# Nanobody variants against a hemerythrin-like protein

The target is a hemerythrin-like domain-containing protein from Bacilli.

Target sequence: MSGPSLRRADSHSLIHEAALEEARELTELLERSLCRGERDKAQGIAWIAVEHWESRTLQHAQSEEEGLYLEAVELKPQLRDVITALTRDHNLMRELAAEIKERLERGEMDEQVLQRFQALILIDQIHNRDEEEMVEKELEERRHGAVSGPKVDGPAAG

Starting nanobody, numbered sequentially along the chain: EVQVVESGGGLVQPGGSLRLSCAASGFTVGFSSISIAWYRQAPGNQHERVAIILPGGSAYYRDSVKGRFTISRDNAKNTGYLQMNSLKSEDTAVYYCATEVSNRGGGLTFEMYWGQGTQVTVSS

All structures and binding outcomes described here are computed rather than measured.

## 1. Position 103

Problem: What happens when CDR3 of the starting nanobody takes the swap N to L at position 103?

Solution: The modelled interaction gets stronger, and this mutant becomes the current lead. Neither residue holds a lasting contact with the target, so the effect may be indirect. Elsewhere, binder H47 gains a hydrogen bond and packing with target D40, and binder L54 settles against target W47.

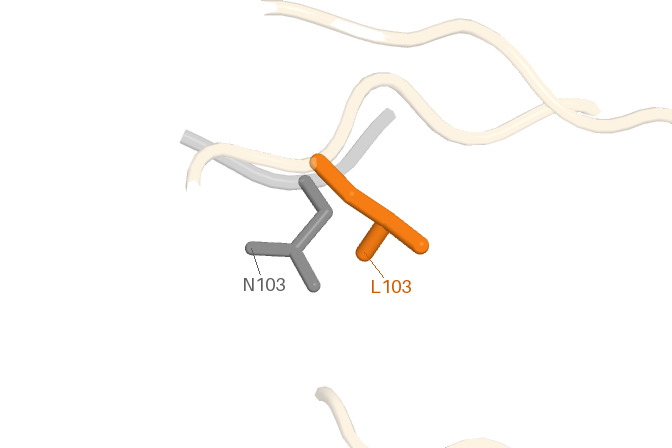
N to L at position 103, with the old side chain gray and the new one orange; target residues, blue in other close-ups, are too distant to appear. Only one of the repeated predictions is pictured each time, with dashes for its possible hydrogen bonds; only those that persist from model to model count as bonds in the text.

## 2. Position 56

Problem: How does G to S at position 56, in CDR2, compare with the current lead?

Solution: The calculation favors it, and the swap is kept. Glycine only grazes target E51, whereas serine forms a hydrogen bond with it. A small hydroxyl group is a natural partner for a carboxylate, which probably explains the gain.

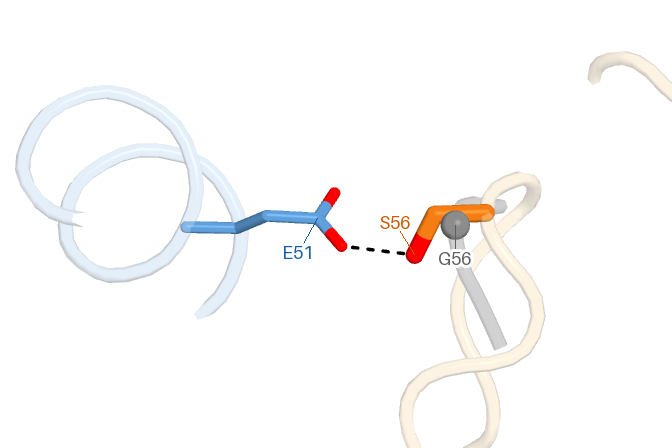
G to S at position 56, beside target E51.

## 3. Position 102

Problem: What follows from S to L at position 102, in CDR3?

Solution: The modelled interface improves, so L102 joins L103 and S56 in the current lead. Serine hardly reaches target I48, while leucine rests against both L26 and I48 of the target. The longer, nonpolar side chain likely helps bury this hydrophobic patch.

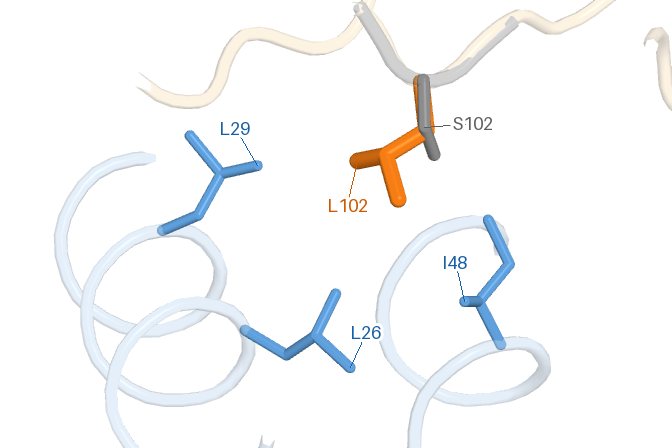
S to L at position 102, with target L26, L29 and I48.

## 4. Position 52

Problem: Does I to L at position 52, in CDR2, change the prediction?

Solution: Predicted binding is about the same, and the current lead stays. Both isomers lie against target W47, whose broad ring seems to accept either branching pattern. Binder L54 loses its contact with target I48 at no evident cost.

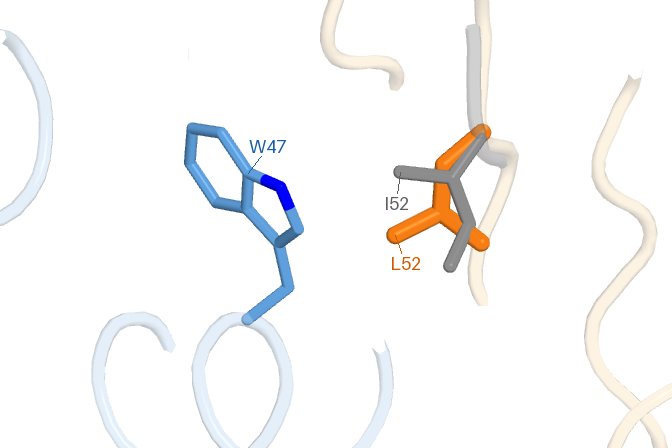
I to L at position 52, beside target W47.

## 5. Position 102

Problem: How does the CDR3 mutant with L to W at position 102 fare?

Solution: The swap is predicted to weaken binding, so leucine stays. Tryptophan retains the contacts with target L26 and I48 and adds L29 and I45, but binder F110 loses its hold on target I48. The bulky ring may crowd a patch that leucine fills comfortably.

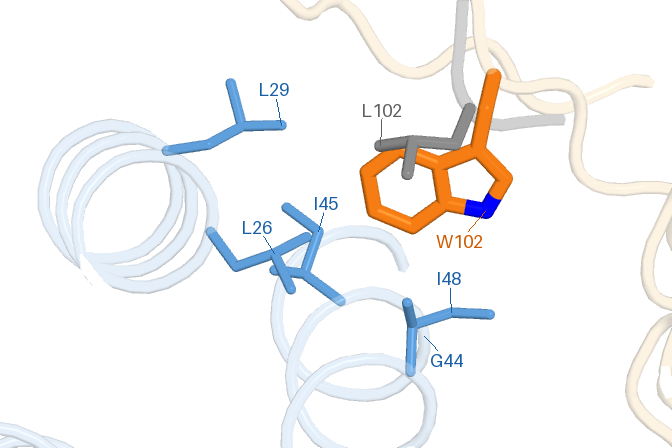
L to W at position 102, with target L26, L29, G44, I45 and I48.

## 6. Position 100

Problem: What is the effect of E to G at position 100, in CDR3?

Solution: The modelled interaction holds level, and the swap is not adopted. Glutamate only brushes target G44, so there seems little to lose when glycine gives up that contact. A new salt bridge between binder E111 and target K41 brings no net benefit.

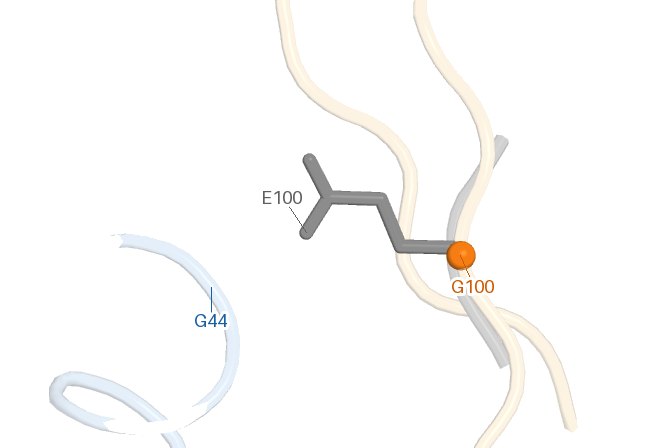
E to G at position 100, near target G44.

## 7. Position 54

Problem: How does the calculation treat L to D at position 54, in CDR2?

Solution: The modelled interface deteriorates sharply, and the current lead keeps leucine. Leucine sits against target I48 and E51, while aspartate makes no stable contact. It probably suffers both from offering less nonpolar surface and from repulsion by target E51. The losses spread: binder S56 gives up its hydrogen bond to target E51, and binder I52 and H47 stop packing against target W47 and D40, respectively.

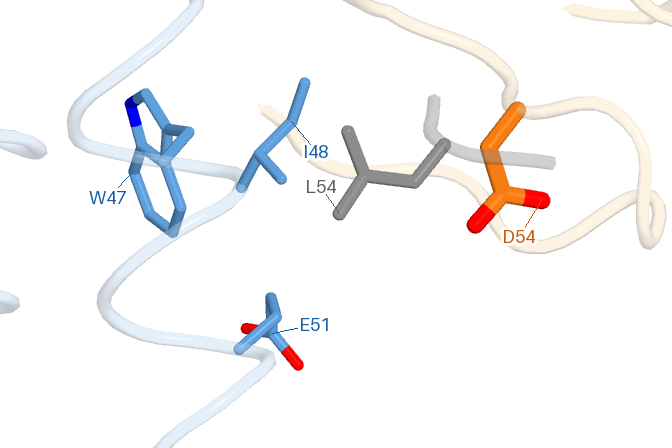
L to D at position 54, with target W47, I48 and E51.

## 8. Position 112

Problem: What does M to I at position 112, in CDR3, do to the design?

Solution: Little changes in predicted binding, so methionine remains. Either side chain leans on target D40 and K41, suggesting that the exact nonpolar shape matters little here. Binder E111 again forms a salt bridge with target K41 without a clear advantage.

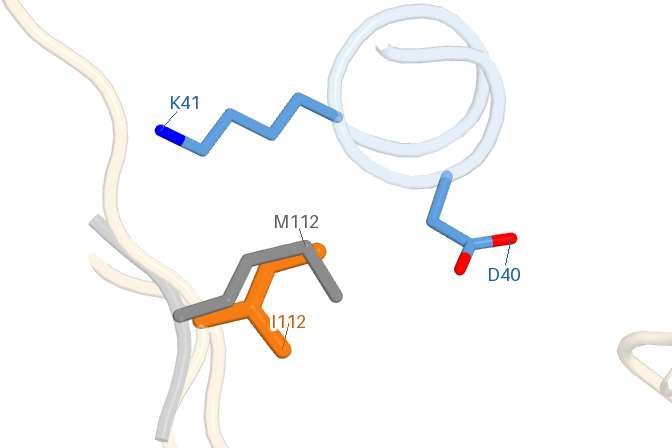
M to I at position 112, with target D40 and K41.

## 9. Position 54

Problem: Where does the CDR2 mutant with L to V at position 54 rank?

Solution: It is disfavored by the calculation and set aside. Valine still touches target E51 but falls short of target I48, and a new hydrogen bond from binder Y60 to target E51 does not compensate. The shorter side chain plausibly fits less well. The missing I48 contact is only a partial explanation, since mutant 4 loses it without penalty.

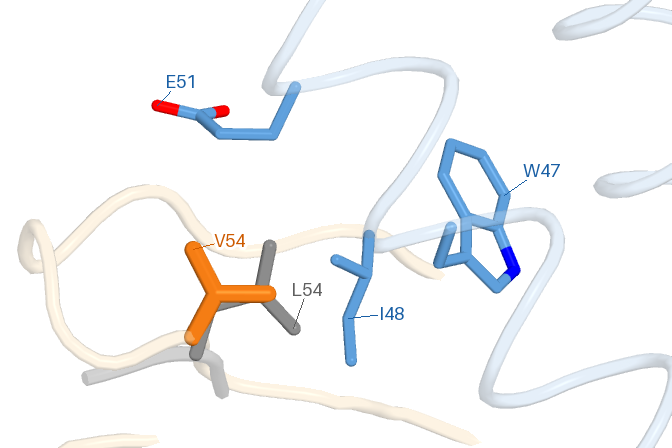
L to V at position 54, with target W47, I48 and E51.

## 10. Position 104

Problem: What comes of R to K at position 104, in CDR3?

Solution: The calculation rates the two about equally, and arginine stays. Arginine forms salt bridges with target E22 and E25, whereas lysine, despite the same charge, finds no steady partner. Those bridges may contribute little because water competes for the charged groups.

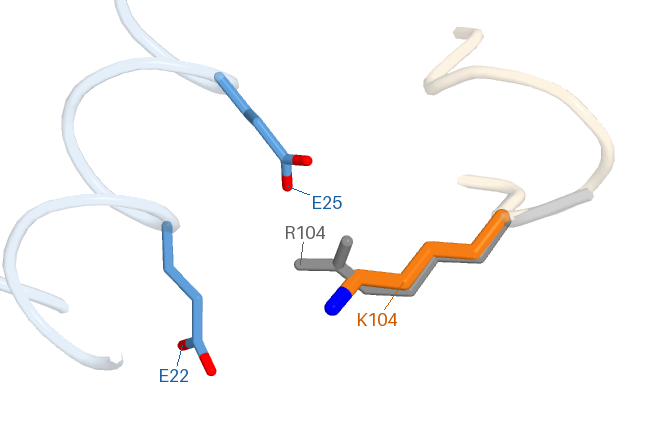
R to K at position 104, with target E22 and E25.

## 11. Position 110

Problem: How does F to W at position 110, in CDR3, affect the interface?

Solution: The modelled interface is about as good as before, and the current lead is unchanged. Both rings cover target K41, G44, I45 and I48. The mutant adds a backbone hydrogen bond from W110 to target K41, and binder R49 bonds to the backbone of target D40, yet these additions yield no clear gain.

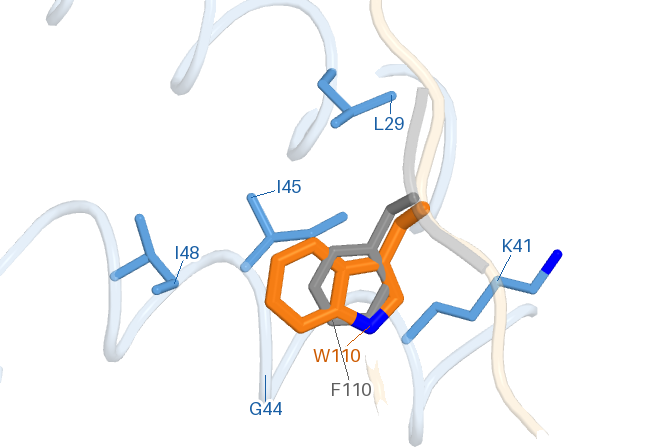
F to W at position 110, with target L29, K41, G44, I45 and I48.

## 12. Position 60

Problem: What is predicted for Y to H at position 60, in CDR2?

Solution: Binding is expected to stay much the same, so tyrosine is retained. Histidine rests on target W47 as tyrosine does, which suggests that a smaller ring is enough. Binder L54 also slips away from target I48.

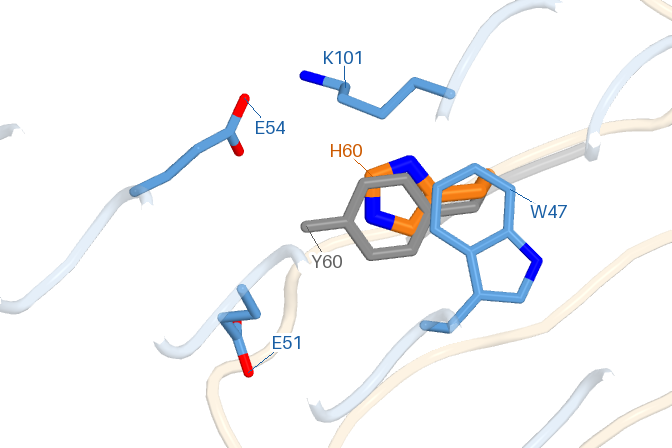
Y to H at position 60, with target W47, E51, E54 and K101.

## 13. Position 108

Problem: How does the design respond to L to Q at position 108, in CDR3?

Solution: The modelled interaction keeps roughly its strength, and the swap is not carried forward. Leucine spans target E25, L26 and L29, while glutamine keeps only E25 and adds a hydrogen bond to it. Binder L102 also loses target L26, and binder R104 its salt bridge to target E25. The new bond may offset these losses, or they may be minor.

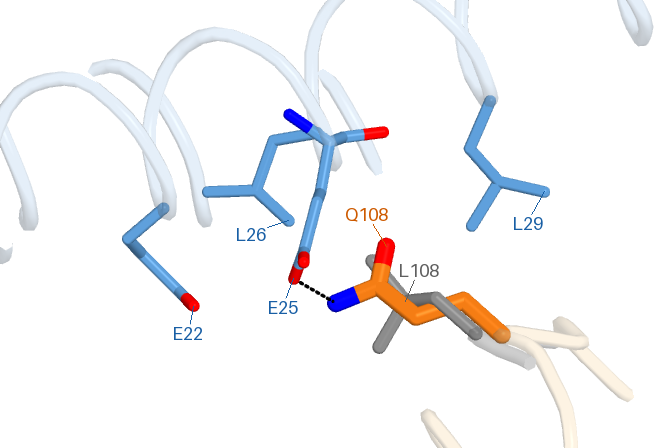
L to Q at position 108, with target E22, E25, L26 and L29.

## 14. Position 54

Problem: What results from L to H at position 54, in CDR2?

Solution: The modelled interaction gets weaker, and leucine stays. Histidine preserves the contacts with target I48 and E51 and reaches target W47 too. Binder R49 and Y60 gain packing with target W47 and K101, respectively, while binder Y39 loses it with target D40. These contacts do not clearly explain the decline, though a flat, polar ring may suit the site less than leucine does.

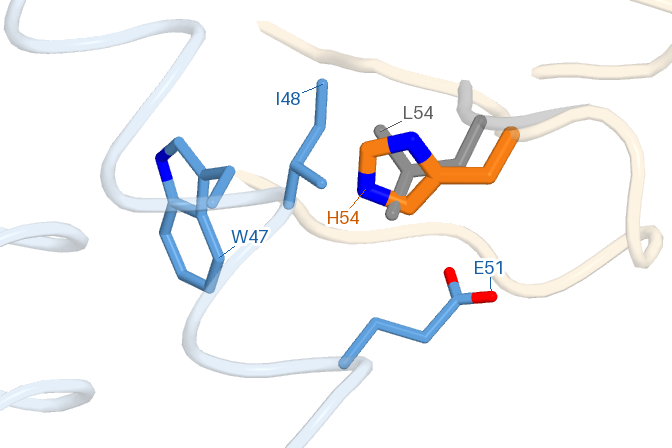
L to H at position 54, with target W47, I48 and E51.

## 15. Position 58

Problem: How does S to Q at position 58, in CDR2, compare with the current lead?

Solution: Neither is clearly favored by the calculation, so serine remains. Its hydrogen bond to target E51 gives way to a glancing touch from glutamine. That bond appears dispensable, perhaps because binder S56 is also available to partner the same glutamate.

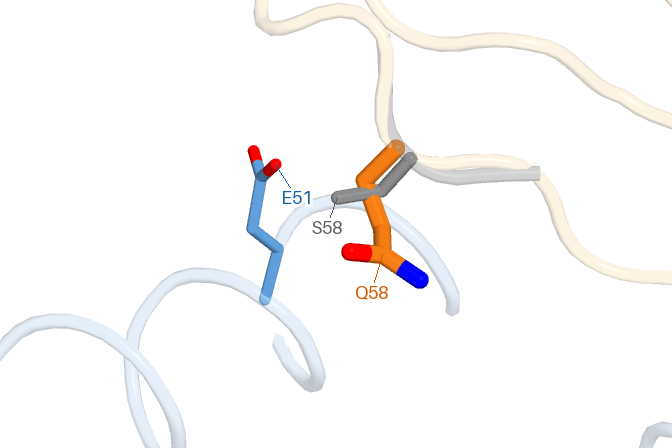
S to Q at position 58, beside target E51.

## 16. Position 110

Problem: What happens with F to S at position 110, in CDR3?

Solution: Predicted binding hardly moves, and phenylalanine is kept. Serine gives up the ring's packing against target K41, G44, I45 and I48, and binder L102 loses target L26. In return, S110 makes a backbone hydrogen bond to target K41, binder E100 leans on that lysine, and binder Y39 bonds to the backbone of target D40. These gains may compensate, but the contacts do not fully explain the tolerance.

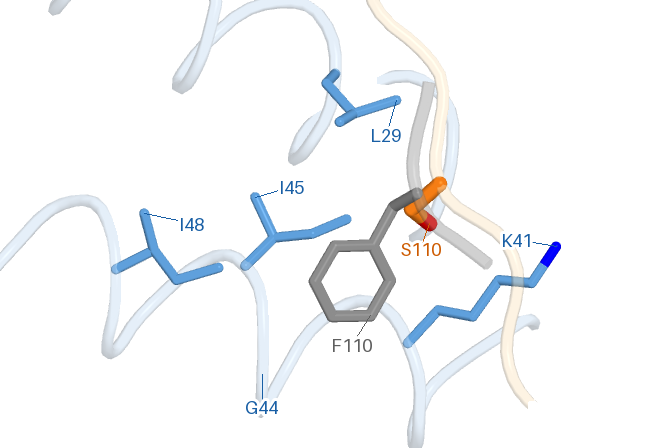
F to S at position 110, with target L29, K41, G44, I45 and I48.

## 17. Position 34

Problem: What is the outcome of I to V at position 34, in CDR1?

Solution: The modelled interaction is essentially unchanged, and the current lead stands. Neither residue makes lasting contact with the target, so trimming a methyl group here probably leaves the interface alone.

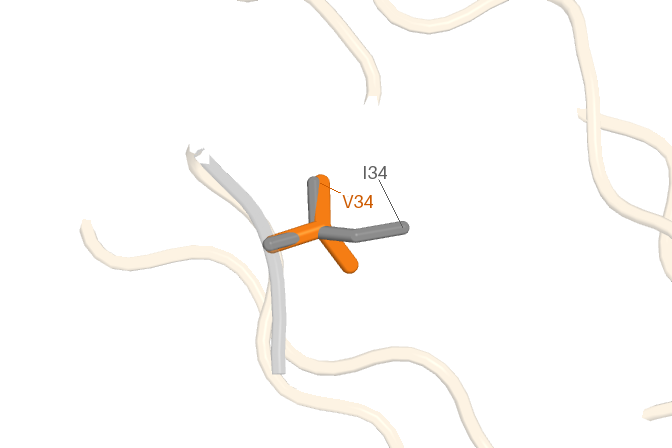
I to V at position 34, with no target residue near enough to be drawn.

## The best design and what the target wants

The best design combines N to L at position 103, G to S at position 56 and S to L at position 102. The calculation favors it over the start by a large margin, and its interface is predicted with confidence.

Final sequence: EVQVVESGGGLVQPGGSLRLSCAASGFTVGFSSISIAWYRQAPGNQHERVAIILPSGSAYYRDSVKGRFTISRDNAKNTGYLQMNSLKSEDTAVYYCATEVLLRGGGLTFEMYWGQGTQVTVSS

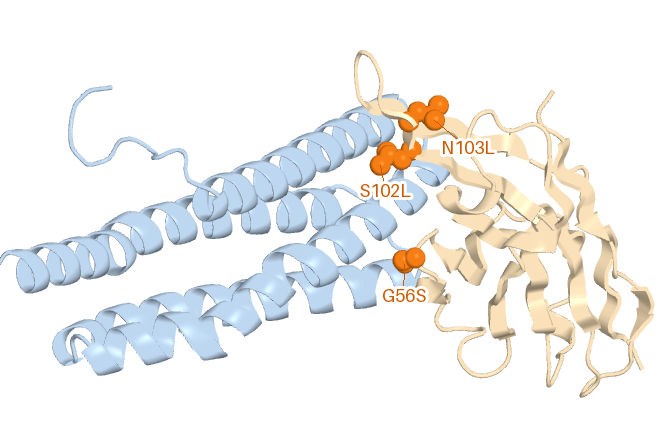
The final complex, with the target pale blue, the binder pale orange and the side chains that differ from the start as orange spheres.

The predictions favor medium-sized aliphatic side chains around target I48, with leucine preferred at binder positions 54 and 102 among the residues tried. They also favor serine at position 56 as a small hydrogen-bond partner for target E51, and leucine at position 103, apparently for indirect reasons.

The surrounding contacts are more forgiving. Target W47 accepts isoleucine or leucine at binder position 52 and tyrosine or histidine at 60. Binder positions 58, 104, 108, 110 and 112 all meet the target but tolerate the individual swaps tried. The framework contributes too, with Y39, H47 and W114 at target D40, R49 at target Q43, and D63 and K66 at target E105, although no mutant tests their importance.

The calculation argues most strongly against aspartate at position 54, near target E51. It also disfavors the shorter valine or more polar histidine there, and bulky tryptophan at position 102. At both sites, the predictions appear to favor fit and chemistry over simply touching more of the target.